Side-chain replacements in a nanobody modelled against a DUF6876 family protein

The target is a DUF6876 family protein from Burkholderiaceae, possibly a single domain of it: MQDKDTILRDLPNFTGTTHWYRIYPKVLLTDGTKYLADAADAYWLMDAVASHIMGREKVDSFAVVKLDVVGSAAVLTLDDGNGNVFASQDIPFTTFPLDEILVYCEWDGQRWTILLPSEH

The starting nanobody, numbered sequentially rather than by an antibody scheme, is: QVQLQESGGGLVQAGGSLRLSCAASGRTSIIQYMGWFRQAPGKEREFVATIKWSRGSTYYTDSVKGRFTISRDNAKNTVYLQMNSLKPDDTAVYYCAASDDFFGVLTDASKVHYWGQGTQVTVSS

All structures and binding outcomes described here are computational predictions, and none has been measured.

1. The first round makes the replacement S29→L in the binder's CDR1, where serine hydrogen-bonds to target D79 and to the backbone of G81, against which it also rests. The modelled interface deteriorates sharply. The variant cannot be placed reliably on the target, probably because leucine brings bulk to a close polar contact and has no hydroxyl to sustain it.

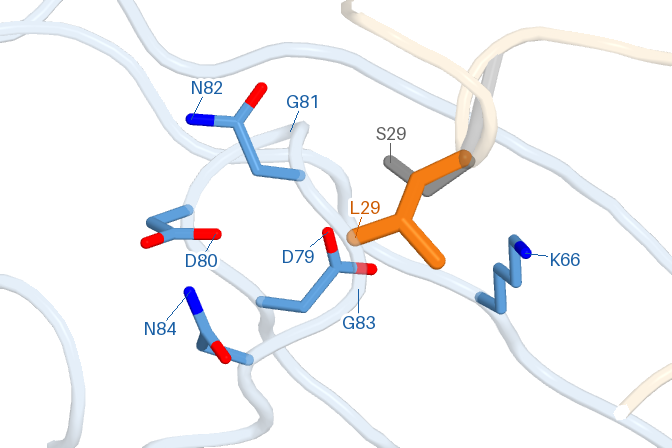
S29→L, overlaid on the parent's pose near target D79 and G81, with the old side chain gray, the new one orange and target residues blue. Each close-up shows one of several predicted models, with close polar atoms joined by dashes; only those that persist from model to model count as bonds in the text.

2. F102→G removes a CDR3 ring that lies against target E100, I101 and L102. Predicted binding is essentially unchanged, and the parent is kept. Glycine makes no lasting contact, but binder Q32 now meets target L102, and K52 replaces R55 as the salt-bridge partner of target E100. This rearrangement may offset the missing ring.

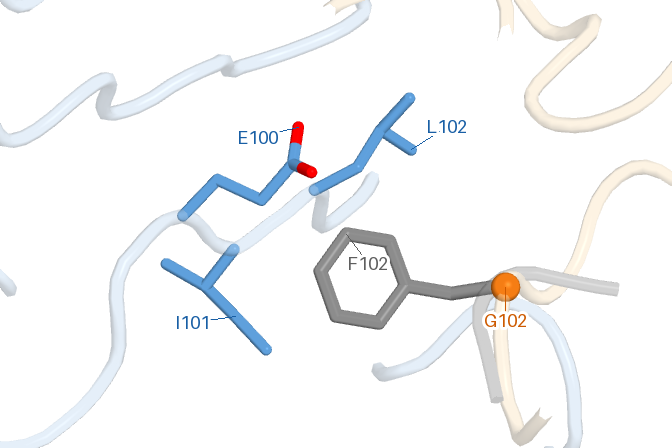
F102→G beside target E100, I101 and L102.

3. V112→A shortens a CDR3 residue that has no persistent contact with the target. The modelled interface holds level, so the parent stays. Alanine is equally uninvolved, as would be expected away from the binding surface.

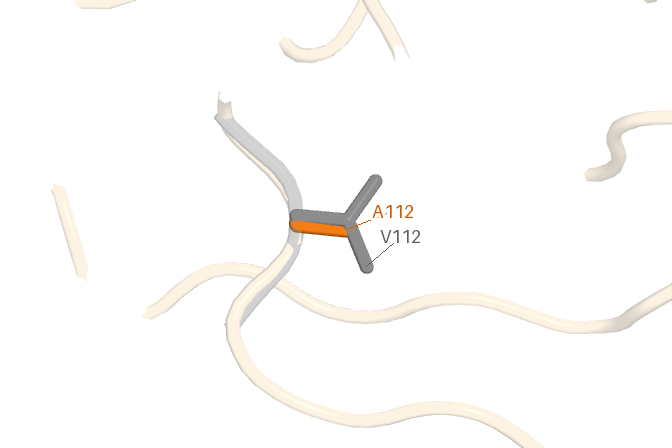
V112→A, with no target residue near enough to draw.

4. In CDR1, T28→L replaces a threonine that only grazes target G81. The replacement is predicted to diminish binding greatly and is discarded. No dependable pose emerges, and the loss of so faint a contact does not explain why.

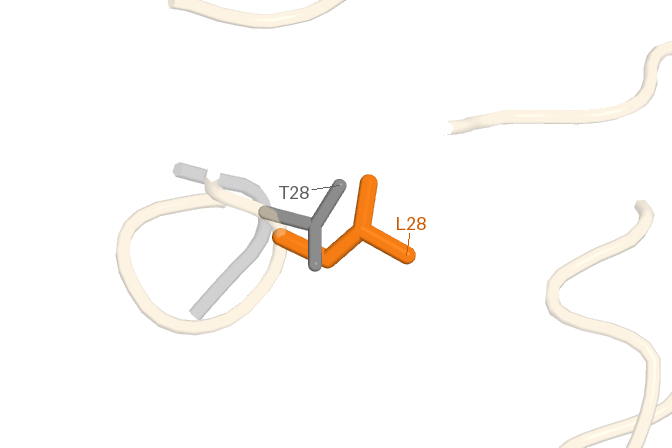
T28→L, with no target residue near enough to draw.

5. T28→I changes the same threonine at the edge of target G81. The modelled interface improves, and this variant becomes the parent. I28 forms a main-chain hydrogen bond with the G81 backbone and leans against target N82. Isoleucine, like threonine but unlike leucine, branches at the β-carbon, which may preserve the loop's shape while adding nonpolar surface.

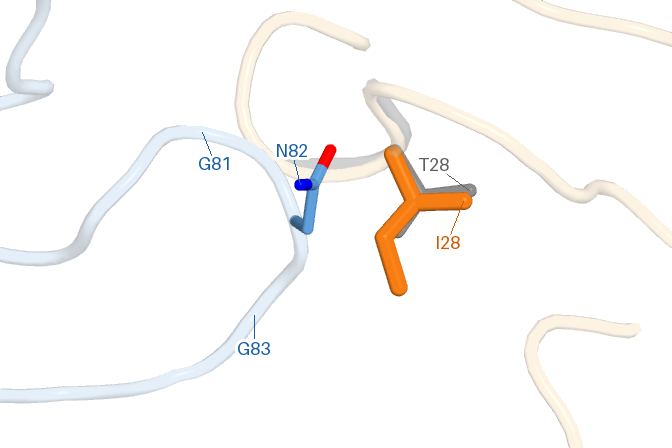
T28→I alongside target G81, N82 and G83.

6. F103→L exchanges the CDR3 ring that rests on the target's helical residues L11 and P12. Predicted binding is greatly diminished, so phenylalanine stays. The variant has no trustworthy placement, suggesting that this patch needs a broader side chain than leucine.

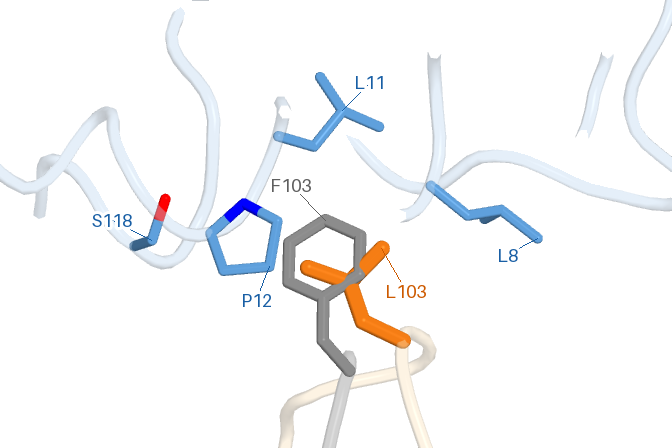
F103→L near target L8, L11 and P12.

7. R27→F replaces a CDR1 arginine that lies against target F62. The modelled interface deteriorates severely, and the variant is dropped. Although two aromatic rings can pair favorably, no credible pose is found. A rigid ring may fit poorly where a flexible chain lay.

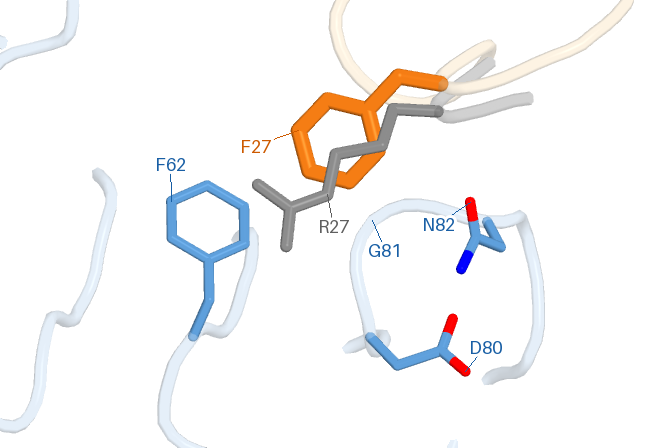
R27→F near target F62 and G81.

8. R27→Y offers target F62 a hydroxyl-bearing ring in place of the same arginine. This too is predicted to diminish binding greatly, and R27 remains. The pose is again uncertain, so added polarity apparently does not make a ring acceptable here.

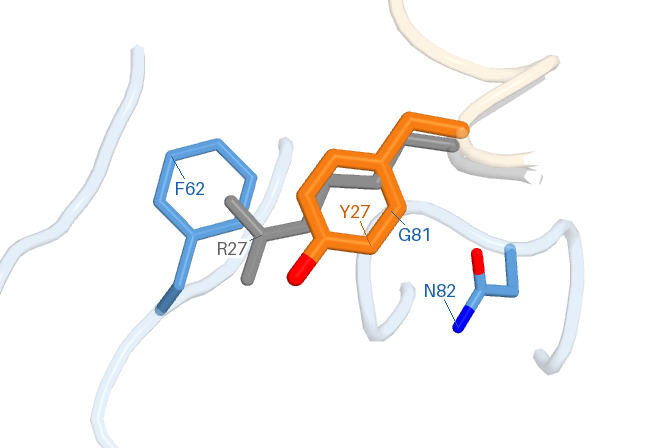
R27→Y near target F62, G81 and N82.

9. With R27→M, the arginine beside target F62 gives way to a flexible, uncharged chain. The modelled interface deteriorates, though less than with either ring, and the parent stands. Methionine touches both F62 and G81 of the target. Flexibility thus seems to help, while arginine may add something through its charge, perhaps a cation–π attraction to F62.

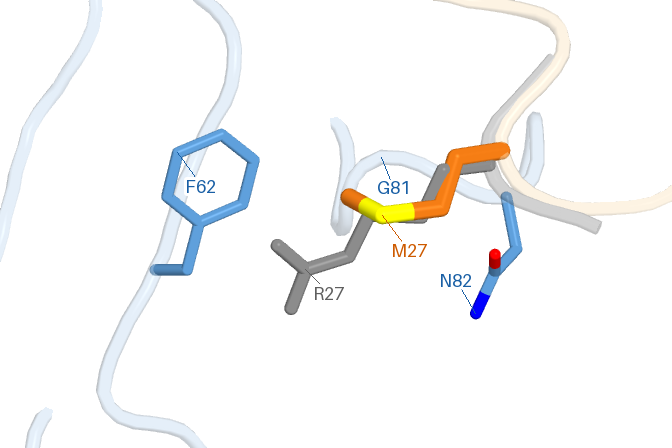
R27→M beside target F62, G81 and N82.

10. H113→N alters a CDR3 histidine that does not regularly meet the target. Predicted binding stays about the same, and the replacement is not adopted. Asparagine also finds no partner, which probably accounts for the indifference.

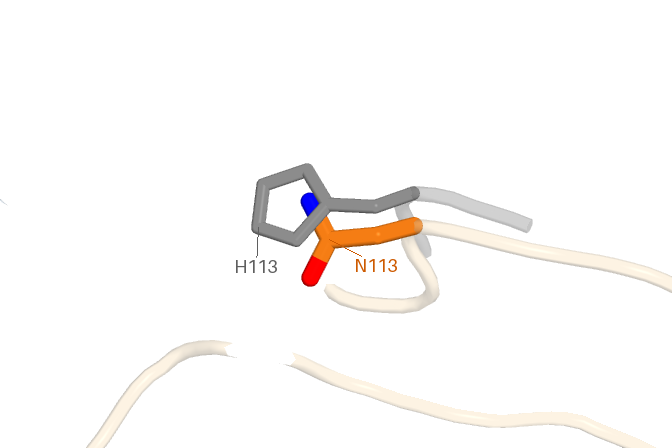
H113→N, with no target residue near enough to draw.

11. Q32→V replaces a CDR1 glutamine that brushes target L102. It is predicted to boost binding and is carried forward. Valine touches L102 just as lightly, but binder S29 gains a backbone hydrogen bond to target K66, and binder K52 a salt bridge with target E100. The benefit may therefore be indirect, with the smaller residue letting its neighbors settle.

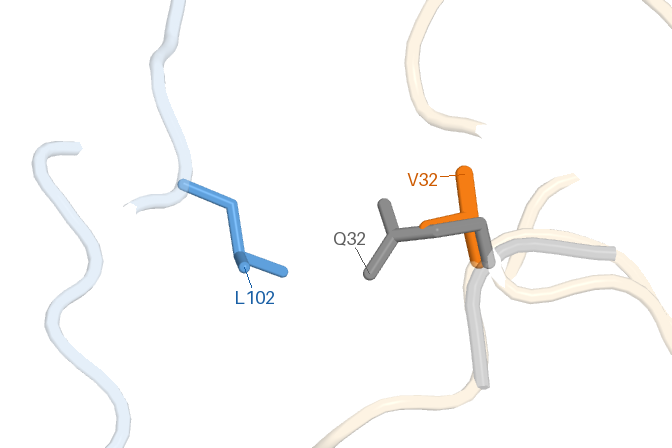
Q32→V next to target L102.

12. F103→L is tried in the new parent, where the ring covers target L8, L11 and P12. The modelled interface deteriorates heavily, and the replacement is rejected. Leucine reaches L11 and P12 but not L8, and binder F102 loses contact with target E100 and L102. The ring at 103 appears both to span the helical patch and to steady its neighbor.

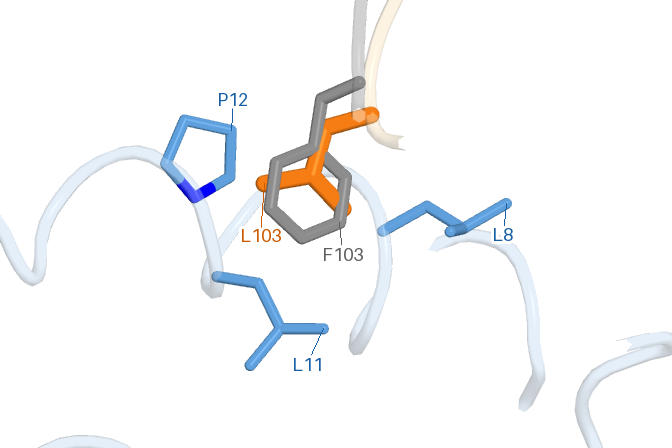
F103→L against target L8, L11 and P12.

13. F103→W enlarges the binder's ring over target L8, L11 and P12. The modelled interface is neither better nor worse to any clear degree, so phenylalanine is retained. Tryptophan keeps these contacts and extends to target I101. A large aromatic face seems to be what matters, with nothing gained from further size.

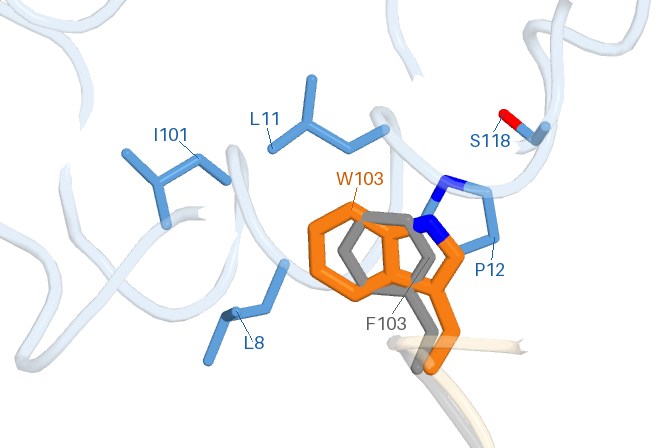
F103→W among target L8, L11, P12 and I101.

14. In CDR2, K52→R replaces the lysine that forms a salt bridge with target E100. The modelled interface improves, giving a new parent. Arginine makes the same bridge, so the contacts alone do not explain the gain, but its planar guanidinium group may engage the carboxylate with better geometry.

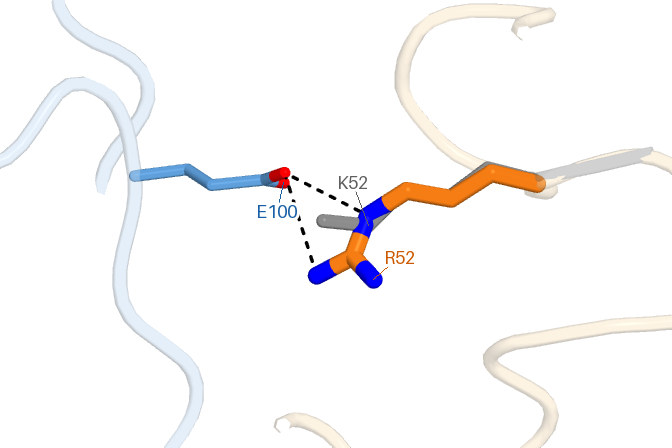
K52→R facing target E100.

15. I30→T introduces a hydroxyl into a CDR1 position that rests against target F62 and Y104. Predicted binding hardly moves, and isoleucine stays. Threonine, also β-branched, keeps both aromatic contacts, which may explain the tolerance. Nearby, however, binder R27 loses target G81, and S29 loses both its contact with target V64 and its hydrogen bond to the G83 backbone.

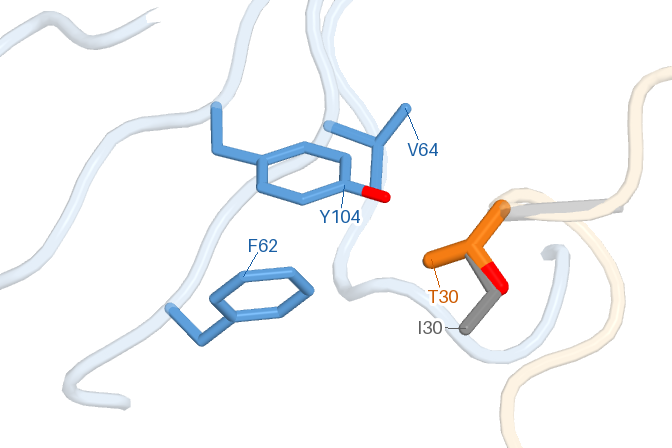
I30→T beside target F62, V64 and Y104.

16. W53→L reduces a CDR2 residue with no sustained target contact. The replacement is predicted to boost binding and passes into the parent. Leucine does not engage the target either, leaving the gain unexplained by contacts. An effect on the loop that carries binder R52, S54 and R55 is one possibility.

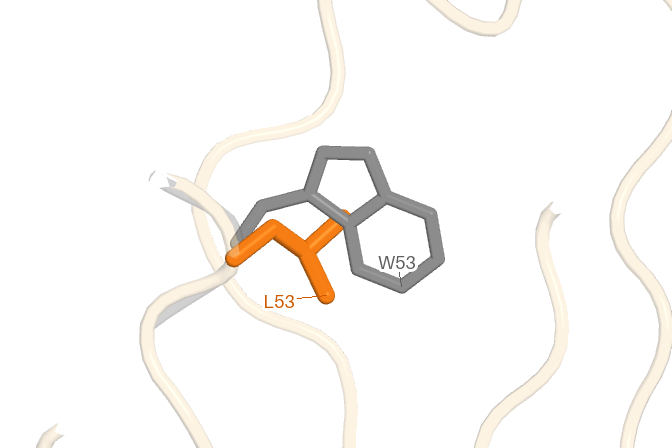
W53→L, with no target residue near enough to draw.

17. R52→H replaces the binder arginine paired with target E100. The modelled interface deteriorates drastically, and arginine is kept. No reliable pose remains. Histidine is shorter than lysine or arginine and mostly uncharged at neutral pH, so it probably cannot maintain the salt bridge.

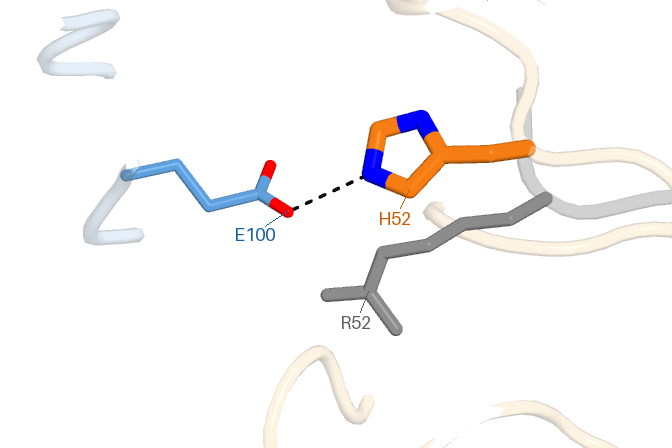
R52→H near target E100.

18. R27→A truncates the CDR1 arginine, which in this parent lies against target F62 and G81. Predicted binding is diminished, and the parent is retained. Alanine merely skims target G81 and N82 and no longer meets F62. It seems to avoid the poor fit of a ring but to lack the reach of arginine.

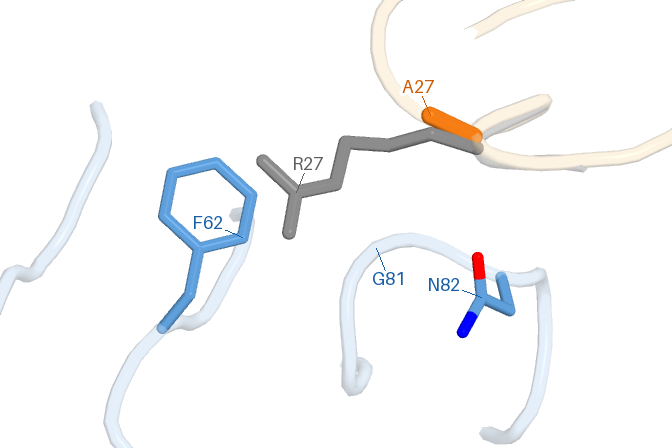
R27→A near target F62, G81 and N82.

The best design overall is the parent established in round 16, carrying T28→I + Q32→V + K52→R + W53→L. Its interface is modelled with confidence, and it is predicted to bind far better than the starting nanobody.

Its sequence is: QVQLQESGGGLVQAGGSLRLSCAASGRISIIVYMGWFRQAPGKEREFVATIRLSRGSTYYTDSVKGRFTISRDNAKNTVYLQMNSLKPDDTAVYYCAASDDFFGVLTDASKVHYWGQGTQVTVSS

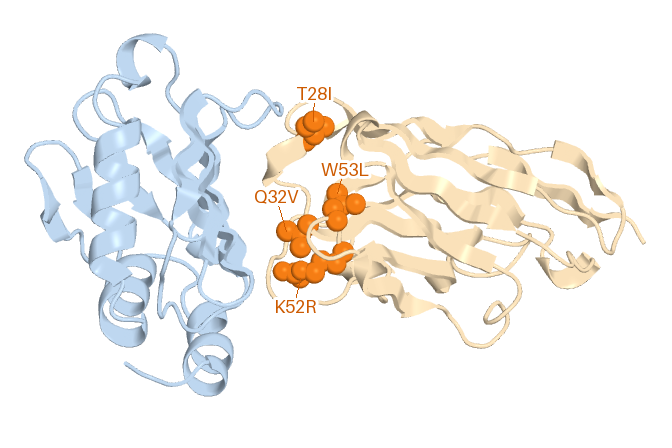
The final complex, with the target pale blue, the binder pale orange and side chains that differ from the start shown as orange spheres.

Against this target, the predictions favor a binder that serves three surfaces. At the target's G81–G83 loop and adjoining strands, CDR1 does best with arginine at 27 against F62, isoleucine at 28 along the loop, and serine at 29 hydrogen-bonding to D79, K66 and the loop backbone. Binder position 30 accepts isoleucine or threonine against target F62 and Y104. Leucine at 28 or 29 is to be avoided, as are aromatic rings at 27, where methionine and alanine also fall short.

At the target's acidic surface, the predictions favor a long, positively charged side chain at binder position 52 to pair with E100, with arginine ahead of lysine and histidine strongly disfavored. Binder S54 also hydrogen-bonds to E100, and R55 bridges to target D68 and bonds to the backbone of V69 and D99, although neither binder residue is varied here.

Over the target's helical patch of L8, L11 and P12, the models call for phenylalanine or tryptophan at binder position 103 and disfavor leucine. The neighboring F102 makes contacts but appears dispensable, at least in the starting design, and positions 112 and 113 tolerate the replacements tried. At binder positions 32 and 53, which have little or no direct contact with the target, the predictions favor the smaller aliphatic side chains of valine and leucine, respectively.